Side-chain swaps in a minibinder against a fungal HD domain-containing protein

A histidine, paired with the aspartate that follows it, stands out in the largely helical site on this HD domain-containing protein from Dikarya.

Target sequence: MTEWLKLNNEMLFVACICHDLGASERYNGPQRFEVEGADAAADLLRAFQRSESEVHEVWTAIALHTSPGIAERITRLARLVRNGVLIDFRPAIRAAVEAVDYGITVEDALPRLEIEKVLGDAVVQQAIQTPDTKAPAASWPGILYRSSCDDPTWTGVNRAF

Starting binder sequence: MRSVFESQLRVFLLLFGVYFGESPSVDSPLERRALKIALRHFENVDEDDDDEFVEGVLEKLRR

Computed backbone of the complex, before any changes:
């Protein structure tokens, strides 16, 4: 175990378990779901009197977890959260990090339950309500929303997922 | 929304196996609170039962 993990284990767990909170009905506020989830995690950390540096690090990791190219470079925590999301959703990336067999084991314990469709649909449903803020252009919610608008009869996993 | 909760937890476990080699302990009051929040909003867990569900999740993480 790296020295970084010993010092940052709590923040990594909080970032992972909270990163999609904004996609839930409870945390469906006025901003894009990544920001709403980041704000919710920040509130939690402040309630536990964590430093503003820790709050900002977790906020950044969650807010940027759907922003390729930025998340991987801005902080180690943001990079780890982004990489974990990619390993969960992208078979080629899972294979590249040699985690196919481990992924099968993890998915036996934590089944996928159509996560791609469930999450993609939740993001689009929020975007329909207030697209200018929930689905800004040049964002992951924006490309999901635009894909849904382009073909409203599509019933599978969002093509832009 | 159960699948979103499972995915969030899966992301943590995948990172553990790929980058760290052994699971850190997940048992602090902050970590337990984060689990309760996620369980209530993705699993629709009753407030009276959330401690039992948190312990179930922590048991999965020890494996």
């Amino acid at each position: 175990m790296t020295e970084w993990l010993k010092l940052n284990n709590e923040m990594l767990f909080v970032a992972c378990i909270c990163h999609d909170l904004g996609a839930s009905e409870r945390y469906n506020g006025p901003q894009r779901f990544e920001v709403e989830g980041a704000d919710a995690a920040a509130d939690l950390l402040r309630a536990f009197q964590r430093s503003e540096s820790e709050v900002h690090e977790v906020w950044t990791a969650i807010a940027l977890h759907t922003s390729p190219g930025i998340a991987e470079r801005i902080t180690r925590l943001a990079r780890l959260v982004r990489n974990g999301v990619l390993i969960d959703f992208r078979p080629a990336i899972r294979a590249a990090v040699e985690a196919v067999d481990y992924g099968i084991t993890v998915e036996d314990a934590l089944p996928r339950l159509e996560i791609e469709k469930v999450l993609g649909d939740a993001v689009v449903q929020q975007a329909i309500q207030t697209p200018d803020t929930k689905a800004p252009a040049a964002s992951w919610p924006g490309i999901l929303y635009r894909s849904s608008c382009d073909d409203p009869t599509w019933t599978g996993v969002n093509r832009a997922f | 929304m159960r699948s979103v909760f499972e995915s969030q937890l899966r992301v943590f476990l995948l990172l553990f196996g790929v980058y760290f080699g052994e699971s850190p302990s997940v048992d602090s009051p902050l970590e337990r609170r984060a689990l309760k929040i996620a369980l209530r909003h993705f699993e629709n867990v009753d407030e009276d039962d959330d401690d039992e569900f948190v312990e179930g999740v922590l048991e999965k993480l020890r494996r």

The 63-residue binder laid its first helix across that pair, target His19 and Asp20, and alongside target Asp88. Its second helix ran from target Glu10 to Arg26. All structures and outcomes here came from computation, and none was measured. Each candidate carried several binder swaps and was compared with the best design so far, initially the starting binder.

1. L14I + L30F + R33A ranked about the same and was not kept. Binder Phe30 retained the contacts of Leu30, including target Val14, Leu44, Leu45 and Phe48, suggesting room for either large hydrophobic residue. Binder Ile14 lost target Tyr102, and Ala33 lost target Leu44.

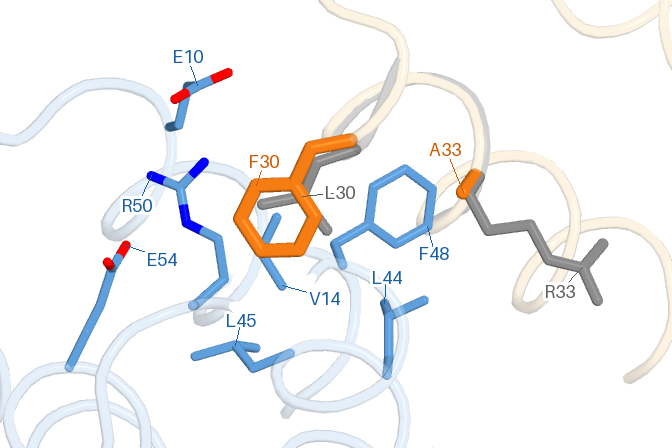
L30F and R33A near target Val14, Leu44, Leu45 and Phe48, with old side chains gray, new ones orange and target residues blue. Throughout, dashed lines are the polar contacts of just the one model drawn; a bond that most other predictions lack is treated as absent in the text.

2. E6L + P24F + I37Y was predicted to be damaging. Binder Leu6 added target Pro111 and Leu113, but Phe24, in the connecting loop, lost target Asn9. The bulkier binder Tyr37 gave up target Leu21 and Tyr27, perhaps outweighing the added packing.

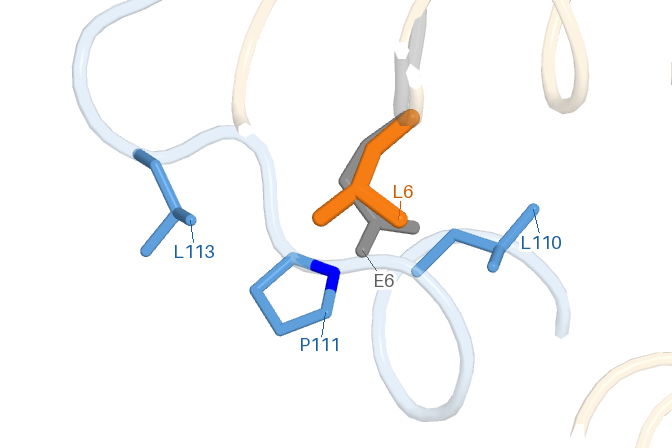
E6L beside target Leu110, Pro111 and Leu113.

3. E6M + P29D + E31K left the ranking essentially unchanged and was set aside. Binder Lys31 removed a like-charge pairing with target Glu10 and hydrogen-bonded to target Asn9, without net benefit. Binder Met6 still met target Leu110, and position 29 stayed peripheral.

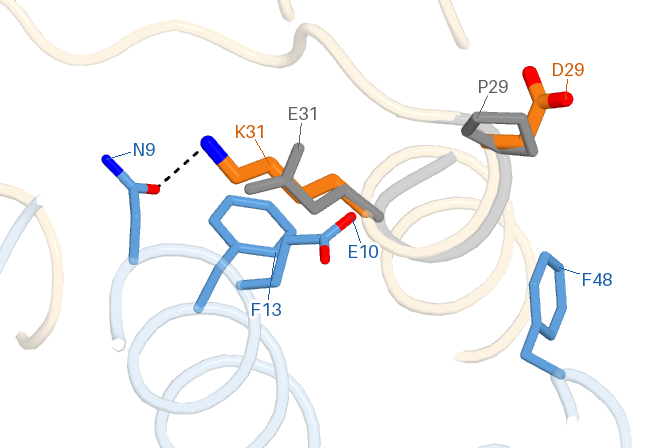
E31K and P29D with target Asn9, Glu10, Phe13 and Phe48.

4. F20Y + I37K ranked worse. Binder Tyr20 exchanged target Trp4 for Thr2 and Lys6. Binder Lys37 kept the neighbors of Ile37, but its charge may have been ill suited to target Leu21, Tyr27 and Leu44.

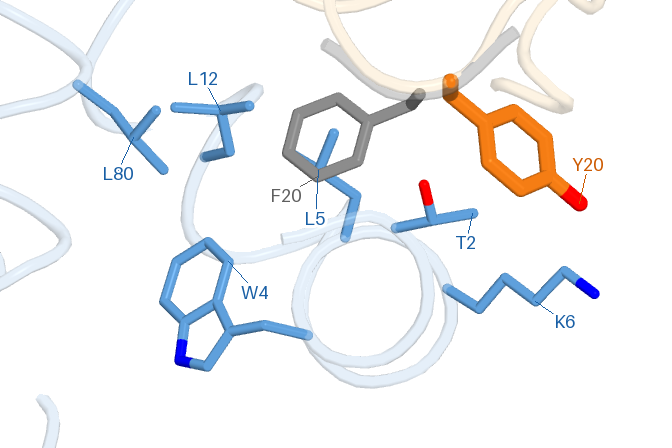
F20Y near target Thr2, Trp4, Leu5 and Lys6.

5. R2F + L35K was predicted to destabilize the complex. Binder Phe2 only grazed target Leu113, against which Arg2 had rested. In the second helix, binder Lys35 kept target Phe13 but lost Ile17, plausibly because lysine covers a nonpolar surface less well than leucine.

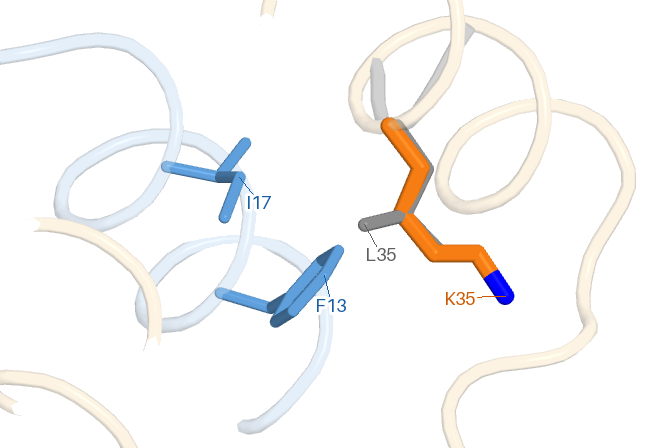
L35K beside target Phe13 and Ile17.

6. Q8G + A34E + F42M gave a large predicted loss. Glycine removed the hydrogen bonds from binder Gln8 to the backbone of target Ile17 and Asp20, along with most of its packing. Binder Glu34 brought negative charge near target Glu10, Met42 lost target Asp20 and Ser24, and the binder shifted position.

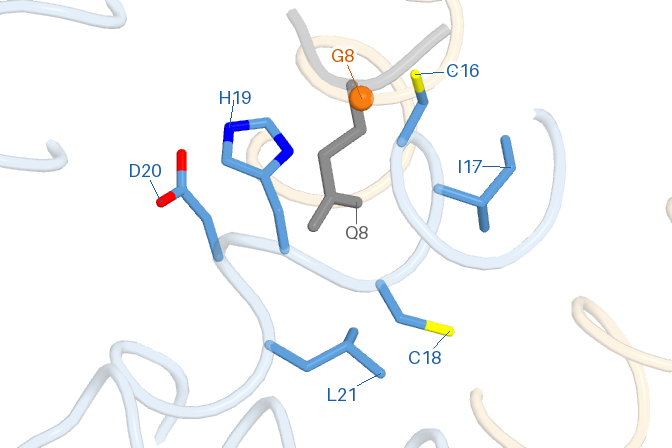
Q8G opposite target Ile17, His19 and Asp20.

7. S7Y + L9M + F16I was predicted to be tolerated but was not retained. Binder Tyr7 traded the serine's hydrogen bond with target Asp88 for one with His19. Binder Met9 added target Phe13, and Ile16 reached target Leu5. Losses elsewhere, including binder Arg10's packing against target Asp88, may have offset these additions.

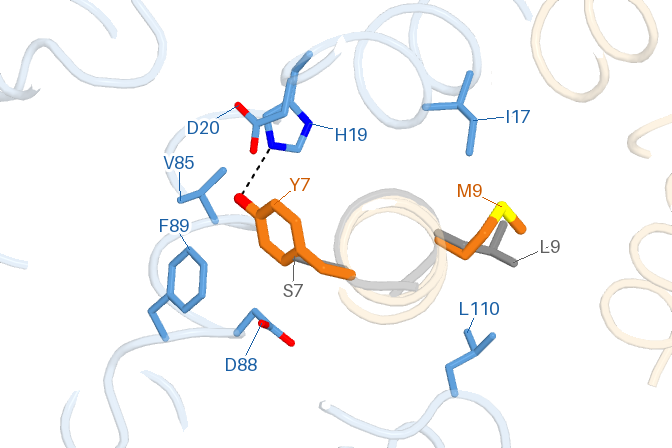
S7Y and L9M among target Ile17, His19, Asp88, Phe89 and Leu110.

8. F5Y + V26M + R33L ranked below the best design so far. Binder Tyr5 drew back from target Ile17, while Met26 still met target Phe13 and Leu33 still met target Leu44 and Phe48. These modest changes did not clearly explain the result.

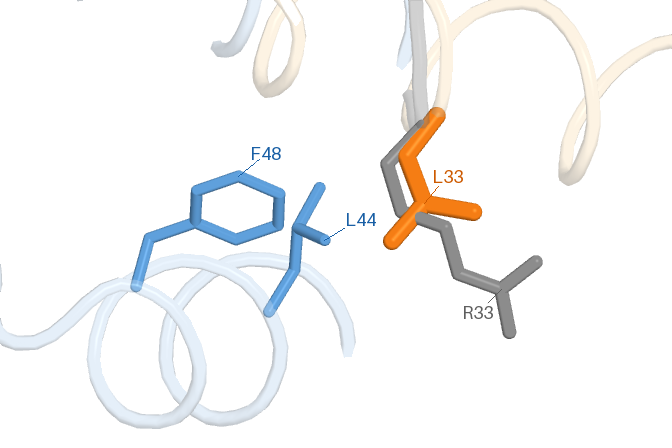
R33L beside target Leu44 and Phe48.

9. S3N + L30V produced a predicted loss. Binder Asn3 hydrogen-bonded to the backbone of target Leu113 but left Ile115. Binder Val30 no longer reached target Val14, Leu45 or Arg50, suggesting that valine was too short for a patch that leucine and phenylalanine had covered.

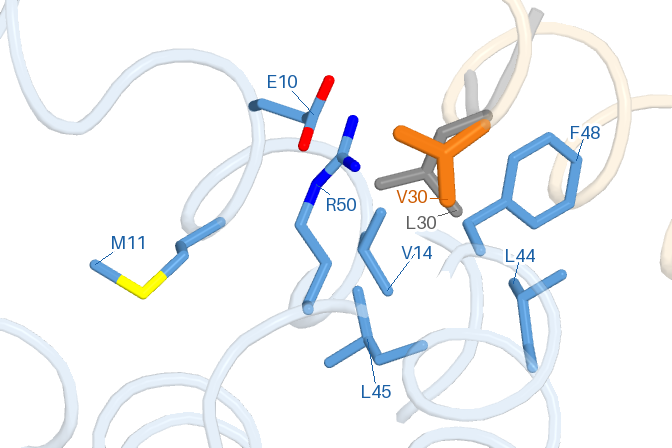
L30V near target Val14, Leu44, Leu45, Phe48 and Arg50.

10. L30E + E31L + F42Y ranked far worse. Binder Glu30 abandoned the hydrophobic patch and placed like charge near target Glu10, a likely cost. Binder Leu31 relieved a similar repulsion, and Tyr42 hydrogen-bonded to the backbone of target Ile17 and Leu21, but these did not compensate.

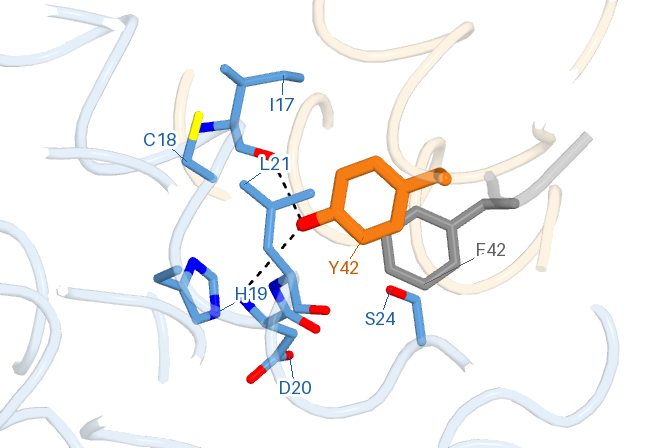
F42Y with target Ile17, Asp20, Leu21 and Ser24.

11. Q8V + R10L + A38W was predicted to be strongly damaging. Binder Leu10 could form neither arginine's salt bridge with target Asp88 nor its hydrogen bonds to the backbone of target Leu110 and Pro111. Binder Val8 lost target Asp20 and both glutamine hydrogen bonds. These losses probably outweighed the new hydrogen bond from binder Trp38 to the backbone of target Ile17.

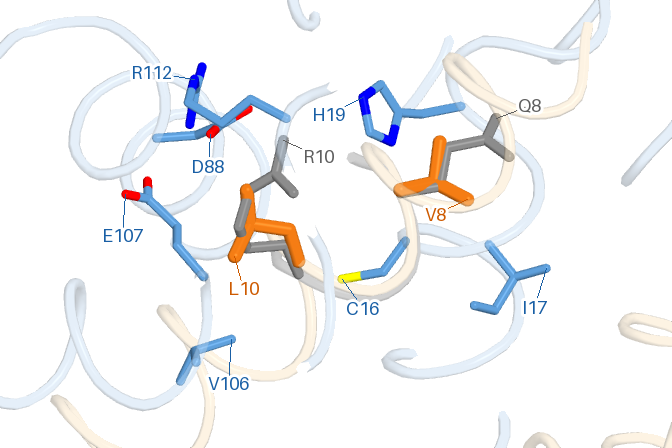
R10L and Q8V near target Ile17, His19, Asp88 and Arg112.

12. L14F + F20L ranked level with the best design so far and was not adopted. Binder Phe14 kept target Ile87, Asp88 and Tyr102 and extended to Arg94, Gly103 and Val106, although its binder neighbors lost some packing. Binder Leu20 exchanged target Trp4 for Thr2 and Lys6.

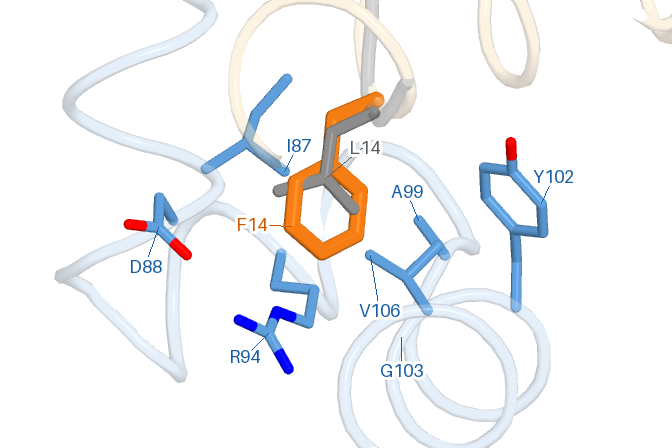
L14F among target Ile87, Asp88, Arg94, Tyr102 and Val106.

13. A34V + H41E was predicted to be advantageous and became the best design so far. Where alanine had made only marginal contact, binder Val34 nestled against target Phe13, Val14, Ile17, Cys18 and Leu44. Binder Glu41 formed a salt bridge with target Arg26, which histidine had simply lain against, and binder Arg40 gained a hydrogen bond to target Tyr27. Both fuller packing and charge pairing could have contributed.

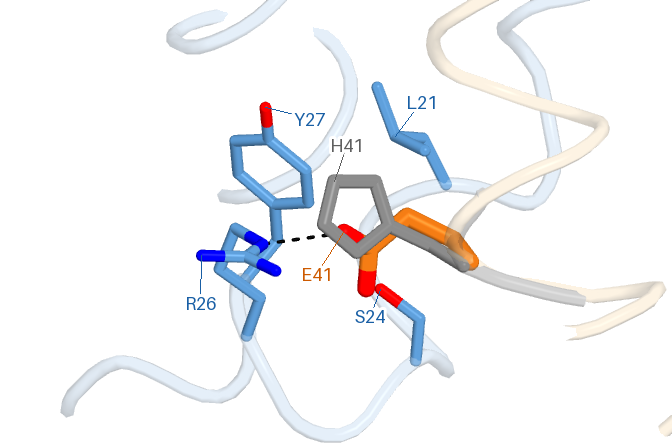
H41E with target Leu21, Ser24, Arg26 and Tyr27.

14. L14I + E41Q ranked worse. Binder Ile14 again lost target Tyr102, while neutral Gln41 lost target Tyr27 and the salt bridge with Arg26. Because L14I had been tolerated in candidate 1, the missing charge was the likelier cause.

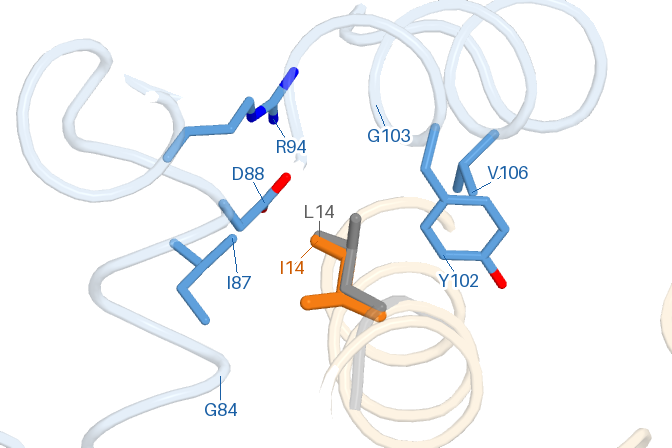
L14I near target Ile87, Asp88 and Tyr102.

15. S3G + Q8L + L14F was predicted to stabilize the complex and was carried forward, joining A34V + H41E. Binder Leu8 gave up glutamine's hydrogen bonds but, unlike glycine or valine, stayed against all of target Ile17, His19 and Asp20, suggesting that reach mattered more than polarity. Binder Phe14 regained the broad contacts seen in candidate 12, and Gly3 largely released target Leu113 and Ile115. No single swap could be credited.

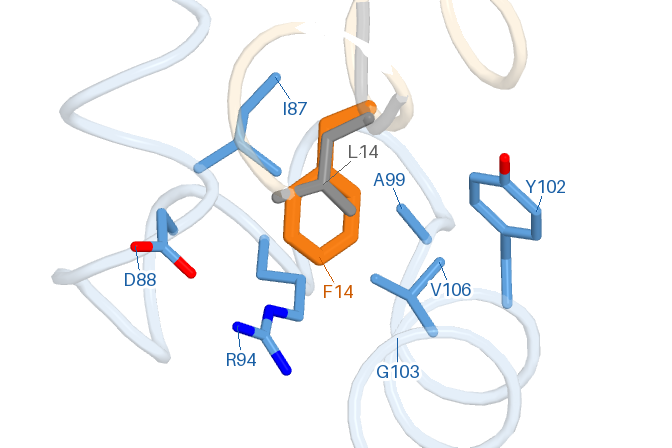
L14F with target Ile87, Arg94, Tyr102, Gly103 and Val106.

16. F14H + L15D made no appreciable difference to the ranking and was not kept. Binder His14 retained only target Ile87 and Asp88, and Asp15 only target Leu80. The contacts did not explain this tolerance, which cautioned against treating Phe14 as essential.

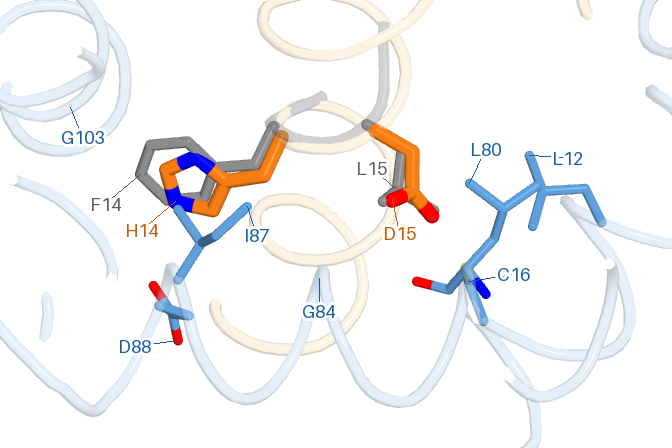
F14H and L15D near target Leu12, Leu80, Ile87 and Asp88.

17. G3F + F16S + R40M ranked far worse. Binder Phe3 reached target Leu113 and Val118, the latter previously contacted by binder Met1. Binder Ser16 lost target Leu5, and Met40 lost the hydrogen bond to target Tyr27. Any of these might have contributed.

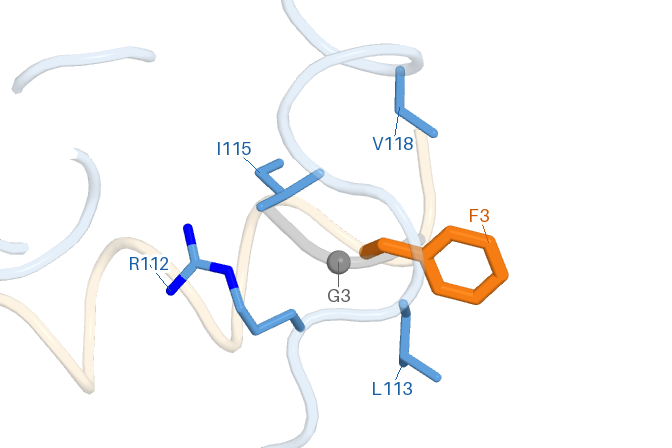
G3F beside target Leu113, Ile115 and Val118.

Candidate 15 was the best design overall, carrying S3G + Q8L + L14F + A34V + H41E. It ranked far better than the starting binder, and its interface was predicted with confidence.

Final binder sequence: MRGVFESLLRVFLFLFGVYFGESPSVDSPLERRVLKIALREFENVDEDDDDEFVEGVLEKLRR

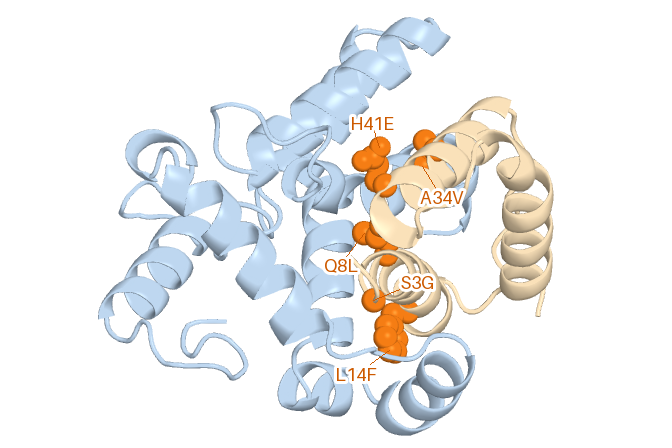
The whole final complex, with the target pale blue, the binder pale orange and side chains that differ from the start as orange spheres.

Although no swap was tested alone, the predictions favored a hydrophobic contact face supported by well-placed charges. On the binder's first helix, they favored leucine or glutamine at position 8, long enough to span target Ile17, His19 and Asp20, and arginine at 10, paired with target Asp88. Position 14 was permissive, with phenylalanine making the broadest contact.

On the second helix, the predictions favored a large hydrophobic residue at binder position 30 against target Leu44, Leu45 and Phe48, valine at 34 against target Val14 and Ile17, and glutamate at 41 opposite target Arg26. The better designs also retained binder Leu35, Ile37, Arg40 and Phe42. The changes to avoid, each found in lower-ranked candidates, were short side chains at binder positions 8 and 30, acids at 30 or 34 near target Glu10, lysine at 35 or 37, and loss of the salt bridges to target Asp88 and Arg26.